Scientist: The target is an AlpA family phage regulatory protein: MNRNYVINERERRAITGISRSTWHRWEKAGLVPRRIQLGPRRVAWYLADINDWLEERARDTDPLTT

The starting antibody Fv, numbered sequentially along each chain, is: VH: QVHLVQSGAEVKKPGASVKVSCKASGYTFTKRYIHWVRQAPGQRLEWMGWIEPKSGDTRYSQKFQDRVTITRDTSASTAYMELSSLRSEDTAVYYCALGGKELKRPGFYIWGQGTMVTVSS VL: DIVMTQSPDSLAVSLGERATINCKSSQNLLDSDVKKSMLAWYQQKPGQPPKLLFYWASSRESGVPDRFSGSGSGTDFTLTISSLQAEDVAVYYCHQLYDQPSTFGGGTKVEIK

This is the structural model for those sequences.
């Protein structure tokens, strides 16, 4: 997969299951991959970043503690 | 093993600035946010801001926004926190910490050893 | 900002007895998508950085003894030490990560009676 492939808000929500308002609150807190601004009213995420986040979240152990 | 190692204690006069370093090891530096938290003697912990090391983007607590600057050097795996216009009430231990980017465990689970900054006239 | 209020400020407990630390937030910390409250607990001993004990209010961090438990949801949270040991003498802090800026409670100092 091309690491520059981007997804929109609907696709991000479908993949993560997390609402728009919750994800935005988490972004401000530095807890999730940040959006990129494609235009004045267009936001996106790198699919690779979302997949990396999901993969880390699915692990039984946090590699930073082992 | 994951470590955050901070620079040594500092004594400053009012009006000066201080820059505390936080060197990370044991993980890919650009993959985790670094938070800065301070604690005045006998007082609660107080969040100051975070940096995303990959992009260099920051977010600051409104209380510190006019005086704090958080930066990083990715080639040195090091984050920095600079606090300007120091006052006696800025006397505190300053910590860097890692938080859970993936939300699996939201909390600060790796902390630097702390850097005492004393501001006295 | 979300205000975190801990009680009591200090607590003296005999060895082997129960210690109960309360934390109240000025706003609901329940995350509607994860259905868990974004609250953490830390233990801090003199001269040391804080040590994470619990996240999501009740999820135990690795290496934290079973005598510690975290409970509560929404605005009211409790850290309980079921049988206090000498090494548990510390200051305990709650920490909300629900909204920015994240904020900490004022701390509860636990001592041996």
């Amino acid at each position: 997969m091309n690491r520059n492939y981007v997804i929109n808000e609907r696709e991000r929500r479908a993949i993560t299951g997390i609402s728009r308002s919750t994800w935005h609150r988490w972004e401000k807190a530095g807890l999730v991959p940040r959006r990129i601004q494609l235009g004045p009213r267009r936001v996106a995420w790198y699919l690779a970043d979302i997949n990396d986040w999901l993969e880390e979240r699915a692990r039984d152990t946090d590699p930073l503690t082992t | 093993q994951v470590h955050l190692v901070q620079s040594g204690a500092e004594v400053k006069k009012p009006g000066a600035s201080v820059k505390v370093s936080c060197k990370a090891s044991g993980y890919t530096f650009t993959k985790r946010y670094i938070h800065w938290v301070r604690q005045a003697p006998g007082q609660r912990l107080e969040w100051m801001g975070w940096i995303e090391p990959k992009s260099g983007d920051t977010r600051y607590s409104q209380k510190f926004q006019d005086r704090v600057t958080i930066t990083r050097d990715t080639s040195a795996s090091t984050a920095y926190m600079e606090l300007s216009s120091l006052r006696s009430e800025d006397t505190a231990v300053y910590y860097c910490a890692l938080g859970g980017k993936e939300l699996k465990r939201p909390g600060f689970y790796i902390w630097g050893q702390g850097t005492m900054v004393t501001v006295s006239s | 900002d979300i205000v975190m209020t801990q009680s009591p400020d200090s607590l003296a407990v005999s060895l082997g007895e129960r210690a109960t630390i309360n934390c109240k937030s000025s706003q609901n910390l329940l995350d509607s998508d994860v259905k868990k409250s974004m609250l953490a607990w830390y233990q801090q001993k003199p001269g040391q950085p804080p040590k994470l004990l619990f996240y999501w209010a009740s999820s135990r961090e690795s290496g934290v003894p079973d005598r510690f438990s975290g409970s509560g949801s929404g605005t009211d949270f409790t850290l309980t030490i079921s049988s206090l040991q000498a090494e548990d003498v510390a200051v305990y802090y709650c920490h909300q990560l629900y909204d920015q800026p994240s904020t900490f409670g004022g701390g509860t100092k636990v001592e041996i009676k």

Colleague: All structures and binding effects discussed here are computed, not measured.

Scientist: Is there any binding penalty from heavy-chain L98F/G100K/I110A with light-chain Y98L?

Colleague: Yes, a large predicted one. Light-chain Tyr98 originally rests against the target's Arg25, while the other three positions hardly reach the target. No reliable pose emerges, so contacts cannot explain the loss.

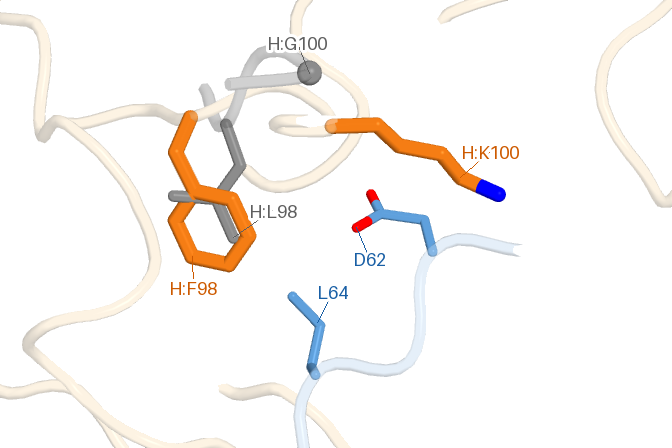
Heavy-chain G100K/L98F near target Asp62 and Leu64, with old side chains gray, new ones orange and target residues blue. These views use one predicted model apiece and draw its polar contacts as dashes; only those that persist from model to model count as bonds in the text.

Scientist: How does a candidate with heavy-chain E102F/R105P and light-chain Y98F compare with the baseline?

Colleague: It is predicted to bind worse. Phe102 removes a negative charge beside the target's Glu56, but Pro105 gives up a salt bridge to Asp62, light-chain Phe98 loses its backbone hydrogen bond to Arg25, and the pose shifts.

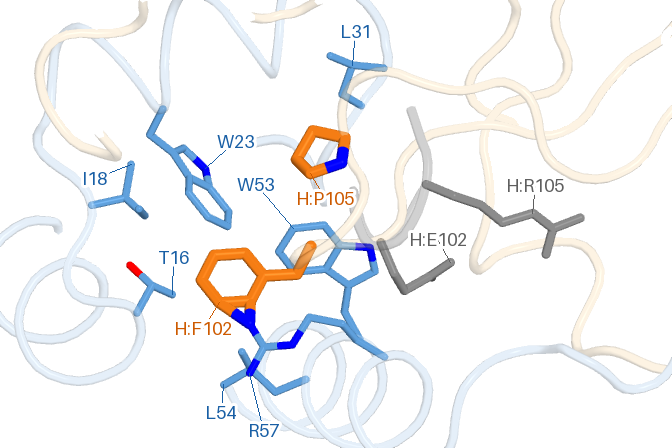
Heavy-chain E102F/R105P with target Leu31, Trp53, Leu54 and Arg57.

Scientist: True or false: heavy-chain L103Y with light-chain D31M/S32T changes binding very little.

Colleague: False; predicted binding deteriorates. Leu103 sits against the target's Trp26, Leu31 and Trp53, and light-chain Asp31 bonds to Arg25 and Trp26. Methionine cannot form that salt bridge to Arg25, though the new pose is too uncertain to interpret.

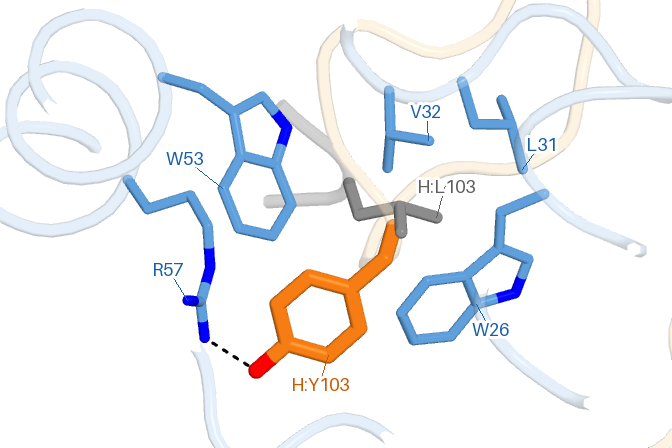
Heavy-chain L103Y with target Trp26, Leu31 and Trp53.

Scientist: What follows from heavy-chain R32H/E102F/R105K with light-chain Q100F?

Colleague: Much stronger predicted binding, making this the baseline. Phe102 again removes the like charge near the target's Glu56, which now pairs with heavy-chain Lys104. His32 and Lys105 trade salt bridges for hydrogen bonds to Asp62 and the Leu64 backbone, respectively, and light-chain Phe100 settles against Lys28. E102F also appeared in a losing candidate, so its partners probably matter.

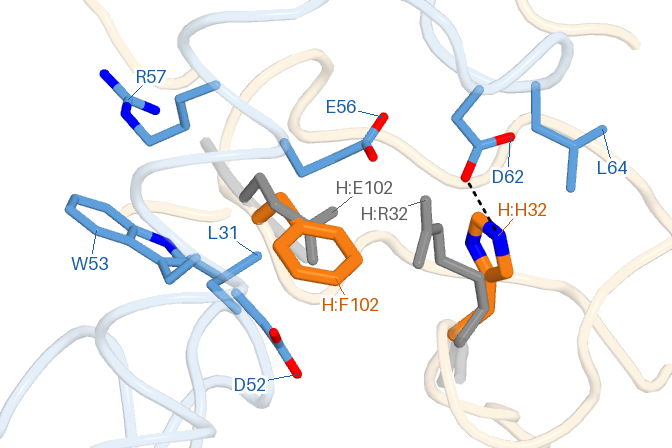
Heavy-chain E102F/R32H with target Trp53, Glu56, Asp62 and Leu64.

Scientist: Does heavy-chain H32K/K101I/K104I with light-chain F100Q carry a penalty?

Colleague: Yes, a large one in the predictions. Ile104 cannot keep lysine's salt bridges to the target's Glu56 and Asp60. Lys32 reaches Glu56 but abandons Asp62 and Leu64. This acidic stretch seems poorly suited to hydrophobic replacements for lysine.

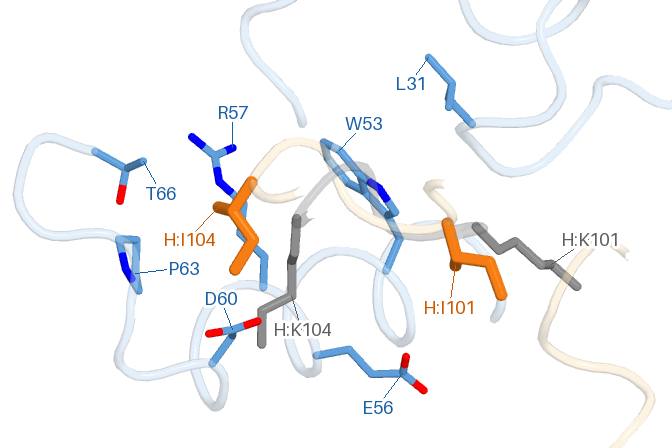
Heavy-chain K104I/K101I with target Glu56, Arg57 and Asp60.

Scientist: How does heavy-chain H32R/G100S/K104S/K105P compare with the baseline?

Colleague: It is expected to bind far worse. Ser104 offers the target's Asp60 only a hydrogen bond in place of two salt bridges. Arg32 and Pro105 make no lasting contact, and the shifted pose loses much of its hold on Leu64.

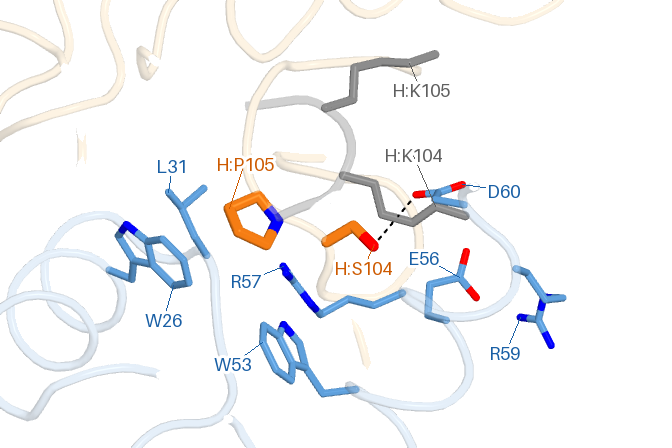
Heavy-chain K104S/K105P with target Glu56, Arg57 and Asp60.

Scientist: True or false: heavy-chain K31R/R59N with light-chain D33G makes little difference.

Colleague: False; modelled binding declines. Light-chain Gly33 loses aspartate's hydrogen bonds to the target's Ser19 and Thr22. Heavy-chain Asn59 now bonds to the Lys28 backbone, but Arg31 only grazes Asp62.

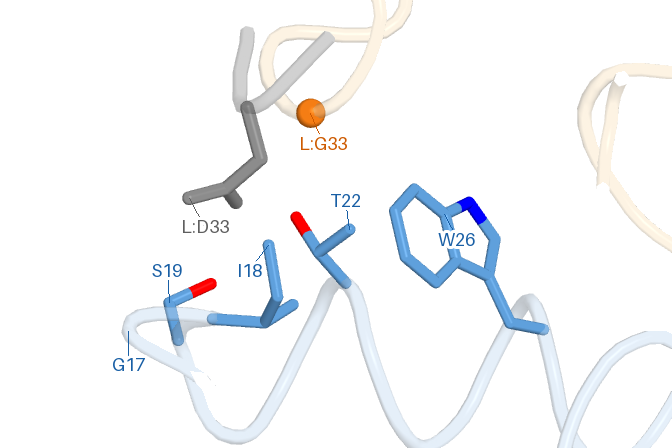
Light-chain D33G with target Ile18, Ser19, Thr22 and Trp26.

Scientist: What consequence does heavy-chain K31R/Y33L with light-chain D33G have?

Colleague: Predicted binding strengthens, and this becomes the baseline. Arg31 now forms salt bridges with the target's Glu56 and Asp62. Leu33 keeps tyrosine's contact with Gly30 while releasing Val32 and Arg34. This differs from the previous candidate only in having Y33L instead of R59N, so the smaller side chain may help the binder settle. Losing light-chain Asp33's bonds appears affordable.

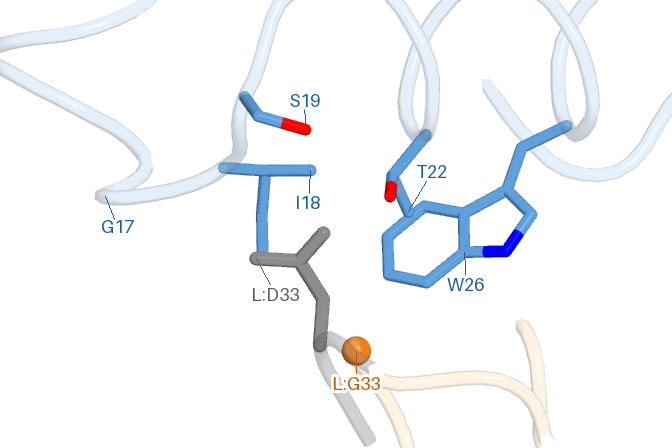
Light-chain D33G beside target Ser19, Thr22 and Trp26.

Scientist: Any penalty from heavy-chain F102G/K105T/Y109A?

Colleague: Yes, the computed penalty is large. Gly102 has no ring to lay against the target's Trp53, while Thr105 and Ala109 both let go of Leu64 and Thr65. These smaller residues probably leave both patches undercovered.

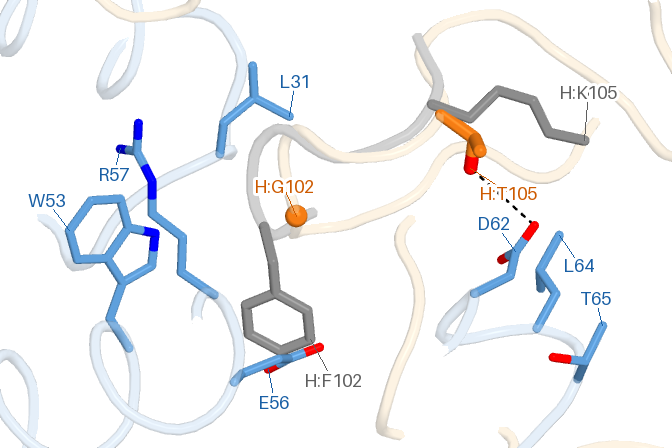
Heavy-chain F102G/K105T with target Trp53, Glu56, Leu64 and Thr65.

Scientist: Following heavy-chain R59N/K101R/L103Q, how does the binder compare?

Colleague: It is predicted to bind better and becomes the baseline. Arg101 forms a salt bridge with the target's Glu56, which lysine did not. Gln103 still touches Trp26 and Leu31, and its polar amide suits this mixed surface, where it hydrogen-bonds to Arg57 and the Leu31 backbone. Asn59 bonds to the Lys28 backbone and removes a positive charge near Arg34. The credit cannot be divided.

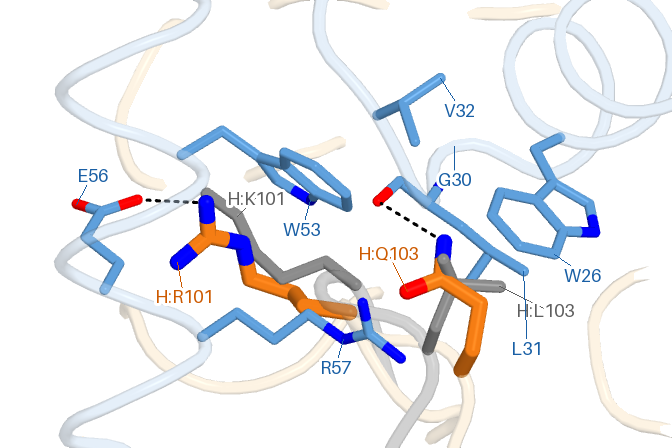
Heavy-chain L103Q/K101R with target Trp26, Leu31, Glu56 and Arg57.

Scientist: True or false: heavy-chain H32R/L33Y/R101I with light-chain G33D leaves binding about the same.

Colleague: False; predicted binding falls sharply. Ile101 loses the salt bridge to the target's Glu56, Arg32 leaves Asp62 for Glu56, and the pose shifts. Heavy-chain Tyr33 and light-chain Asp33 recover their earlier contacts, without rescuing the candidate.

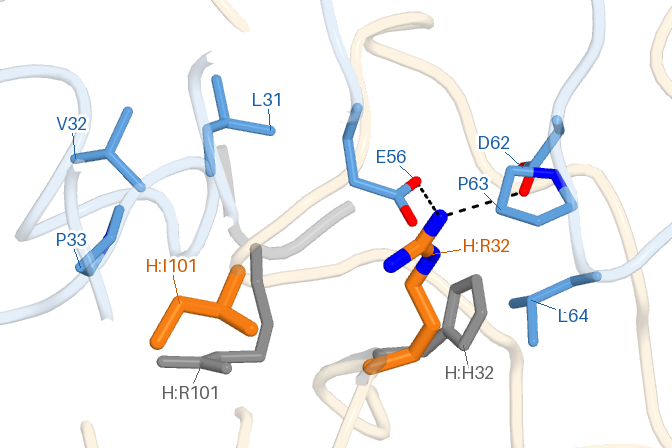
Heavy-chain H32R/R101I with target Val32, Glu56 and Asp62, the old binder laid onto the new pose.

Scientist: What does heavy-chain L98K/Y109I with light-chain D31G do?

Colleague: It greatly weakens predicted binding, leaving no dependable pose. It removes the Tyr109 ring from the target's Leu64 and Thr65, and the Asp31 carboxylate from Arg25 and Trp26. Either loss could contribute, as could the new charge at 98.

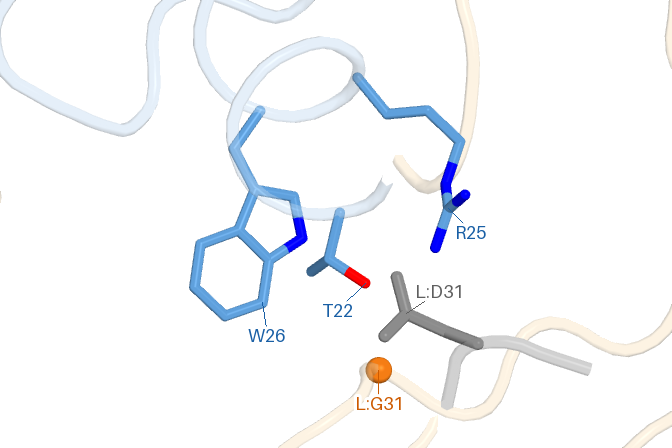
Light-chain D31G with target Thr22, Arg25 and Trp26.

Scientist: Is there a cost to heavy-chain L98R/Q103L with light-chain G33T?

Colleague: Yes, the predictions show one. Leu103 still touches the target's Trp26 and Arg57 but cannot make glutamine's hydrogen bonds. Arg98 only brushes Pro63, and other contacts with Asp62 and Leu64 disappear. Light-chain Thr33 gains packing against Trp26, apparently too little to compensate.

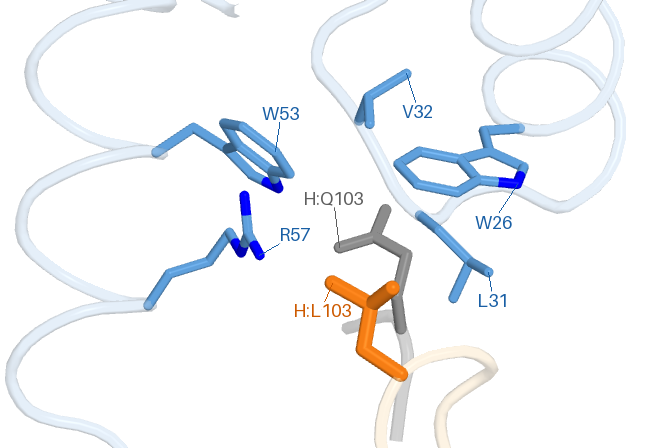
Heavy-chain Q103L with target Trp26, Leu31 and Arg57.

Scientist: How does heavy-chain H32R/T58Q with light-chain G33F fare against the baseline?

Colleague: Worse, by prediction. Arg32 pairs with the target's Asp60 but gives up histidine's contacts with Asp62 and Leu64, suggesting that fit matters more than charge there. Gln58 keeps the backbone bond to Arg34, and light-chain Phe33 adds contact with Ile18 and Trp26.

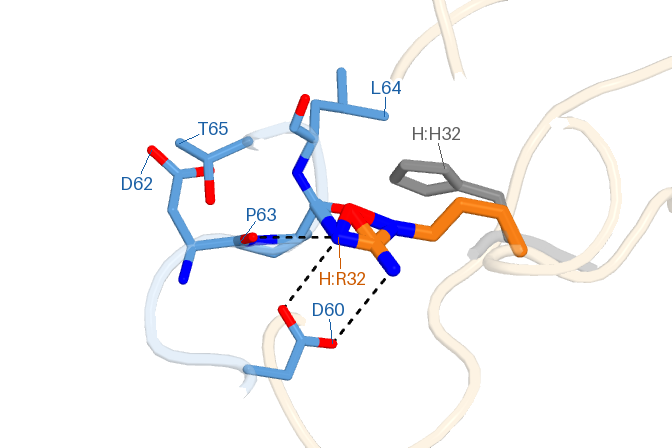
Heavy-chain H32R with target Asp60, Asp62 and Leu64.

Scientist: True or false: heavy-chain Y27R/I110W with light-chain S32Y has little effect.

Colleague: False; computed binding is far poorer. In the baseline, Tyr27 lies against the target's Leu64 and light-chain Ser32 hydrogen-bonds to Thr22. Added bulk or charge might disrupt these sites, but no trustworthy pose shows how.

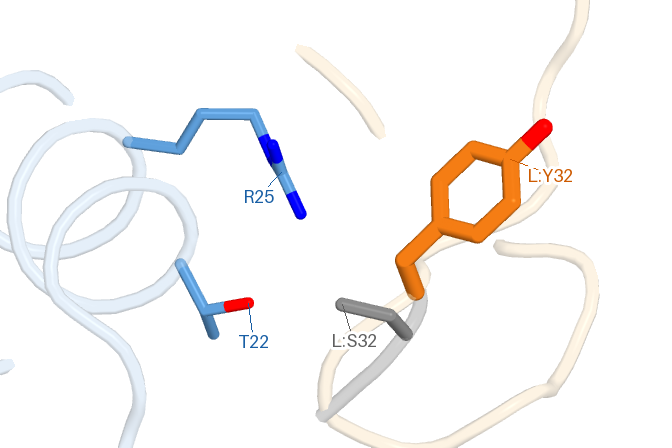
Light-chain S32Y with target Thr22 and Arg25.

Scientist: What results from heavy-chain R31G/R101K/K105I with light-chain D31S?

Colleague: Much weaker predicted binding, again without a settled pose. The replaced residues include heavy-chain Arg101 and Lys105 and light-chain Asp31, which bond to the target's Glu56, Leu64 and Arg25, respectively. Their separate contributions remain unclear.

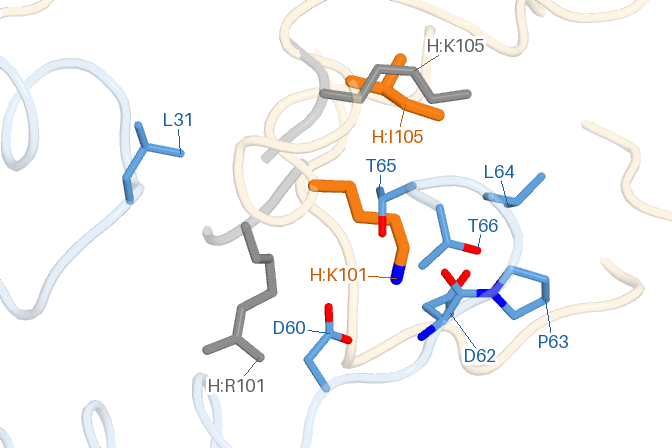
Heavy-chain R101K/K105I with target Asp60, Leu64 and Thr65, the variant laid onto the earlier design's pose.

Scientist: Any penalty from heavy-chain Q103M with light-chain G33Y/Y98T?

Colleague: Yes, a large predicted one. Met103 retains packing on the target's Trp26 and Leu31 but loses both hydrogen bonds. Light-chain Thr98 keeps only a backbone bond to Arg25. Light-chain Tyr33 gains contacts around Thr22, yet the pose shifts and heavy-chain His32 leaves Asp62.

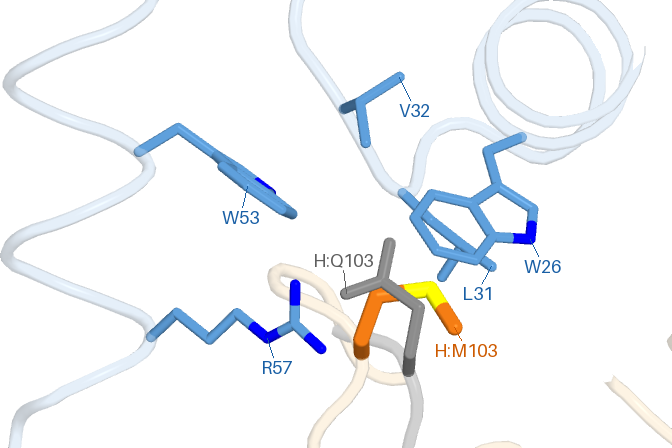
Heavy-chain Q103M with target Trp26, Leu31 and Arg57.

Scientist: Which design comes out best overall?

Colleague: The one carrying heavy-chain K31R/R32H/Y33L/R59N/K101R/E102F/L103Q/R105K and light-chain D33G/Q100F. It has a confidently modelled interface and is predicted to bind far better than the start: VH: QVHLVQSGAEVKKPGASVKVSCKASGYTFTRHLIHWVRQAPGQRLEWMGWIEPKSGDTNYSQKFQDRVTITRDTSASTAYMELSSLRSEDTAVYYCALGGRFQKKPGFYIWGQGTMVTVSS VL: DIVMTQSPDSLAVSLGERATINCKSSQNLLDSGVKKSMLAWYQQKPGQPPKLLFYWASSRESGVPDRFSGSGSGTDFTLTISSLQAEDVAVYYCHQLYDFPSTFGGGTKVEIK

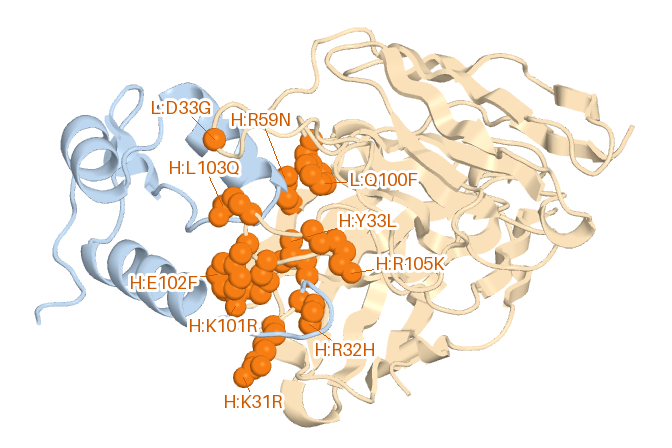
The final complex, with the target pale blue, the binder pale orange and side chains differing from the start as orange spheres.

Scientist: So what does this target want from a binder?

Colleague: The predictions favor positive side chains at heavy-chain 101 and 104, facing the target's Glu56 and Asp60, with phenylalanine at 102 against Trp53. Heavy-chain 103 suits glutamine, which both packs and hydrogen-bonds. The target's tail, from Asp62 to Thr65, is held by heavy-chain His32, Lys105, Tyr27 and Tyr109. Its basic Arg25 and Lys28 suit light-chain Asp31 and Asp99, alongside aromatic Tyr98 and Phe100.

The predictions discourage stripping those charges or rings, replacing heavy-chain His32 or Leu98, and relying on extra contacts at light-chain 33. Because every candidate combines substitutions, these preferences remain inferences.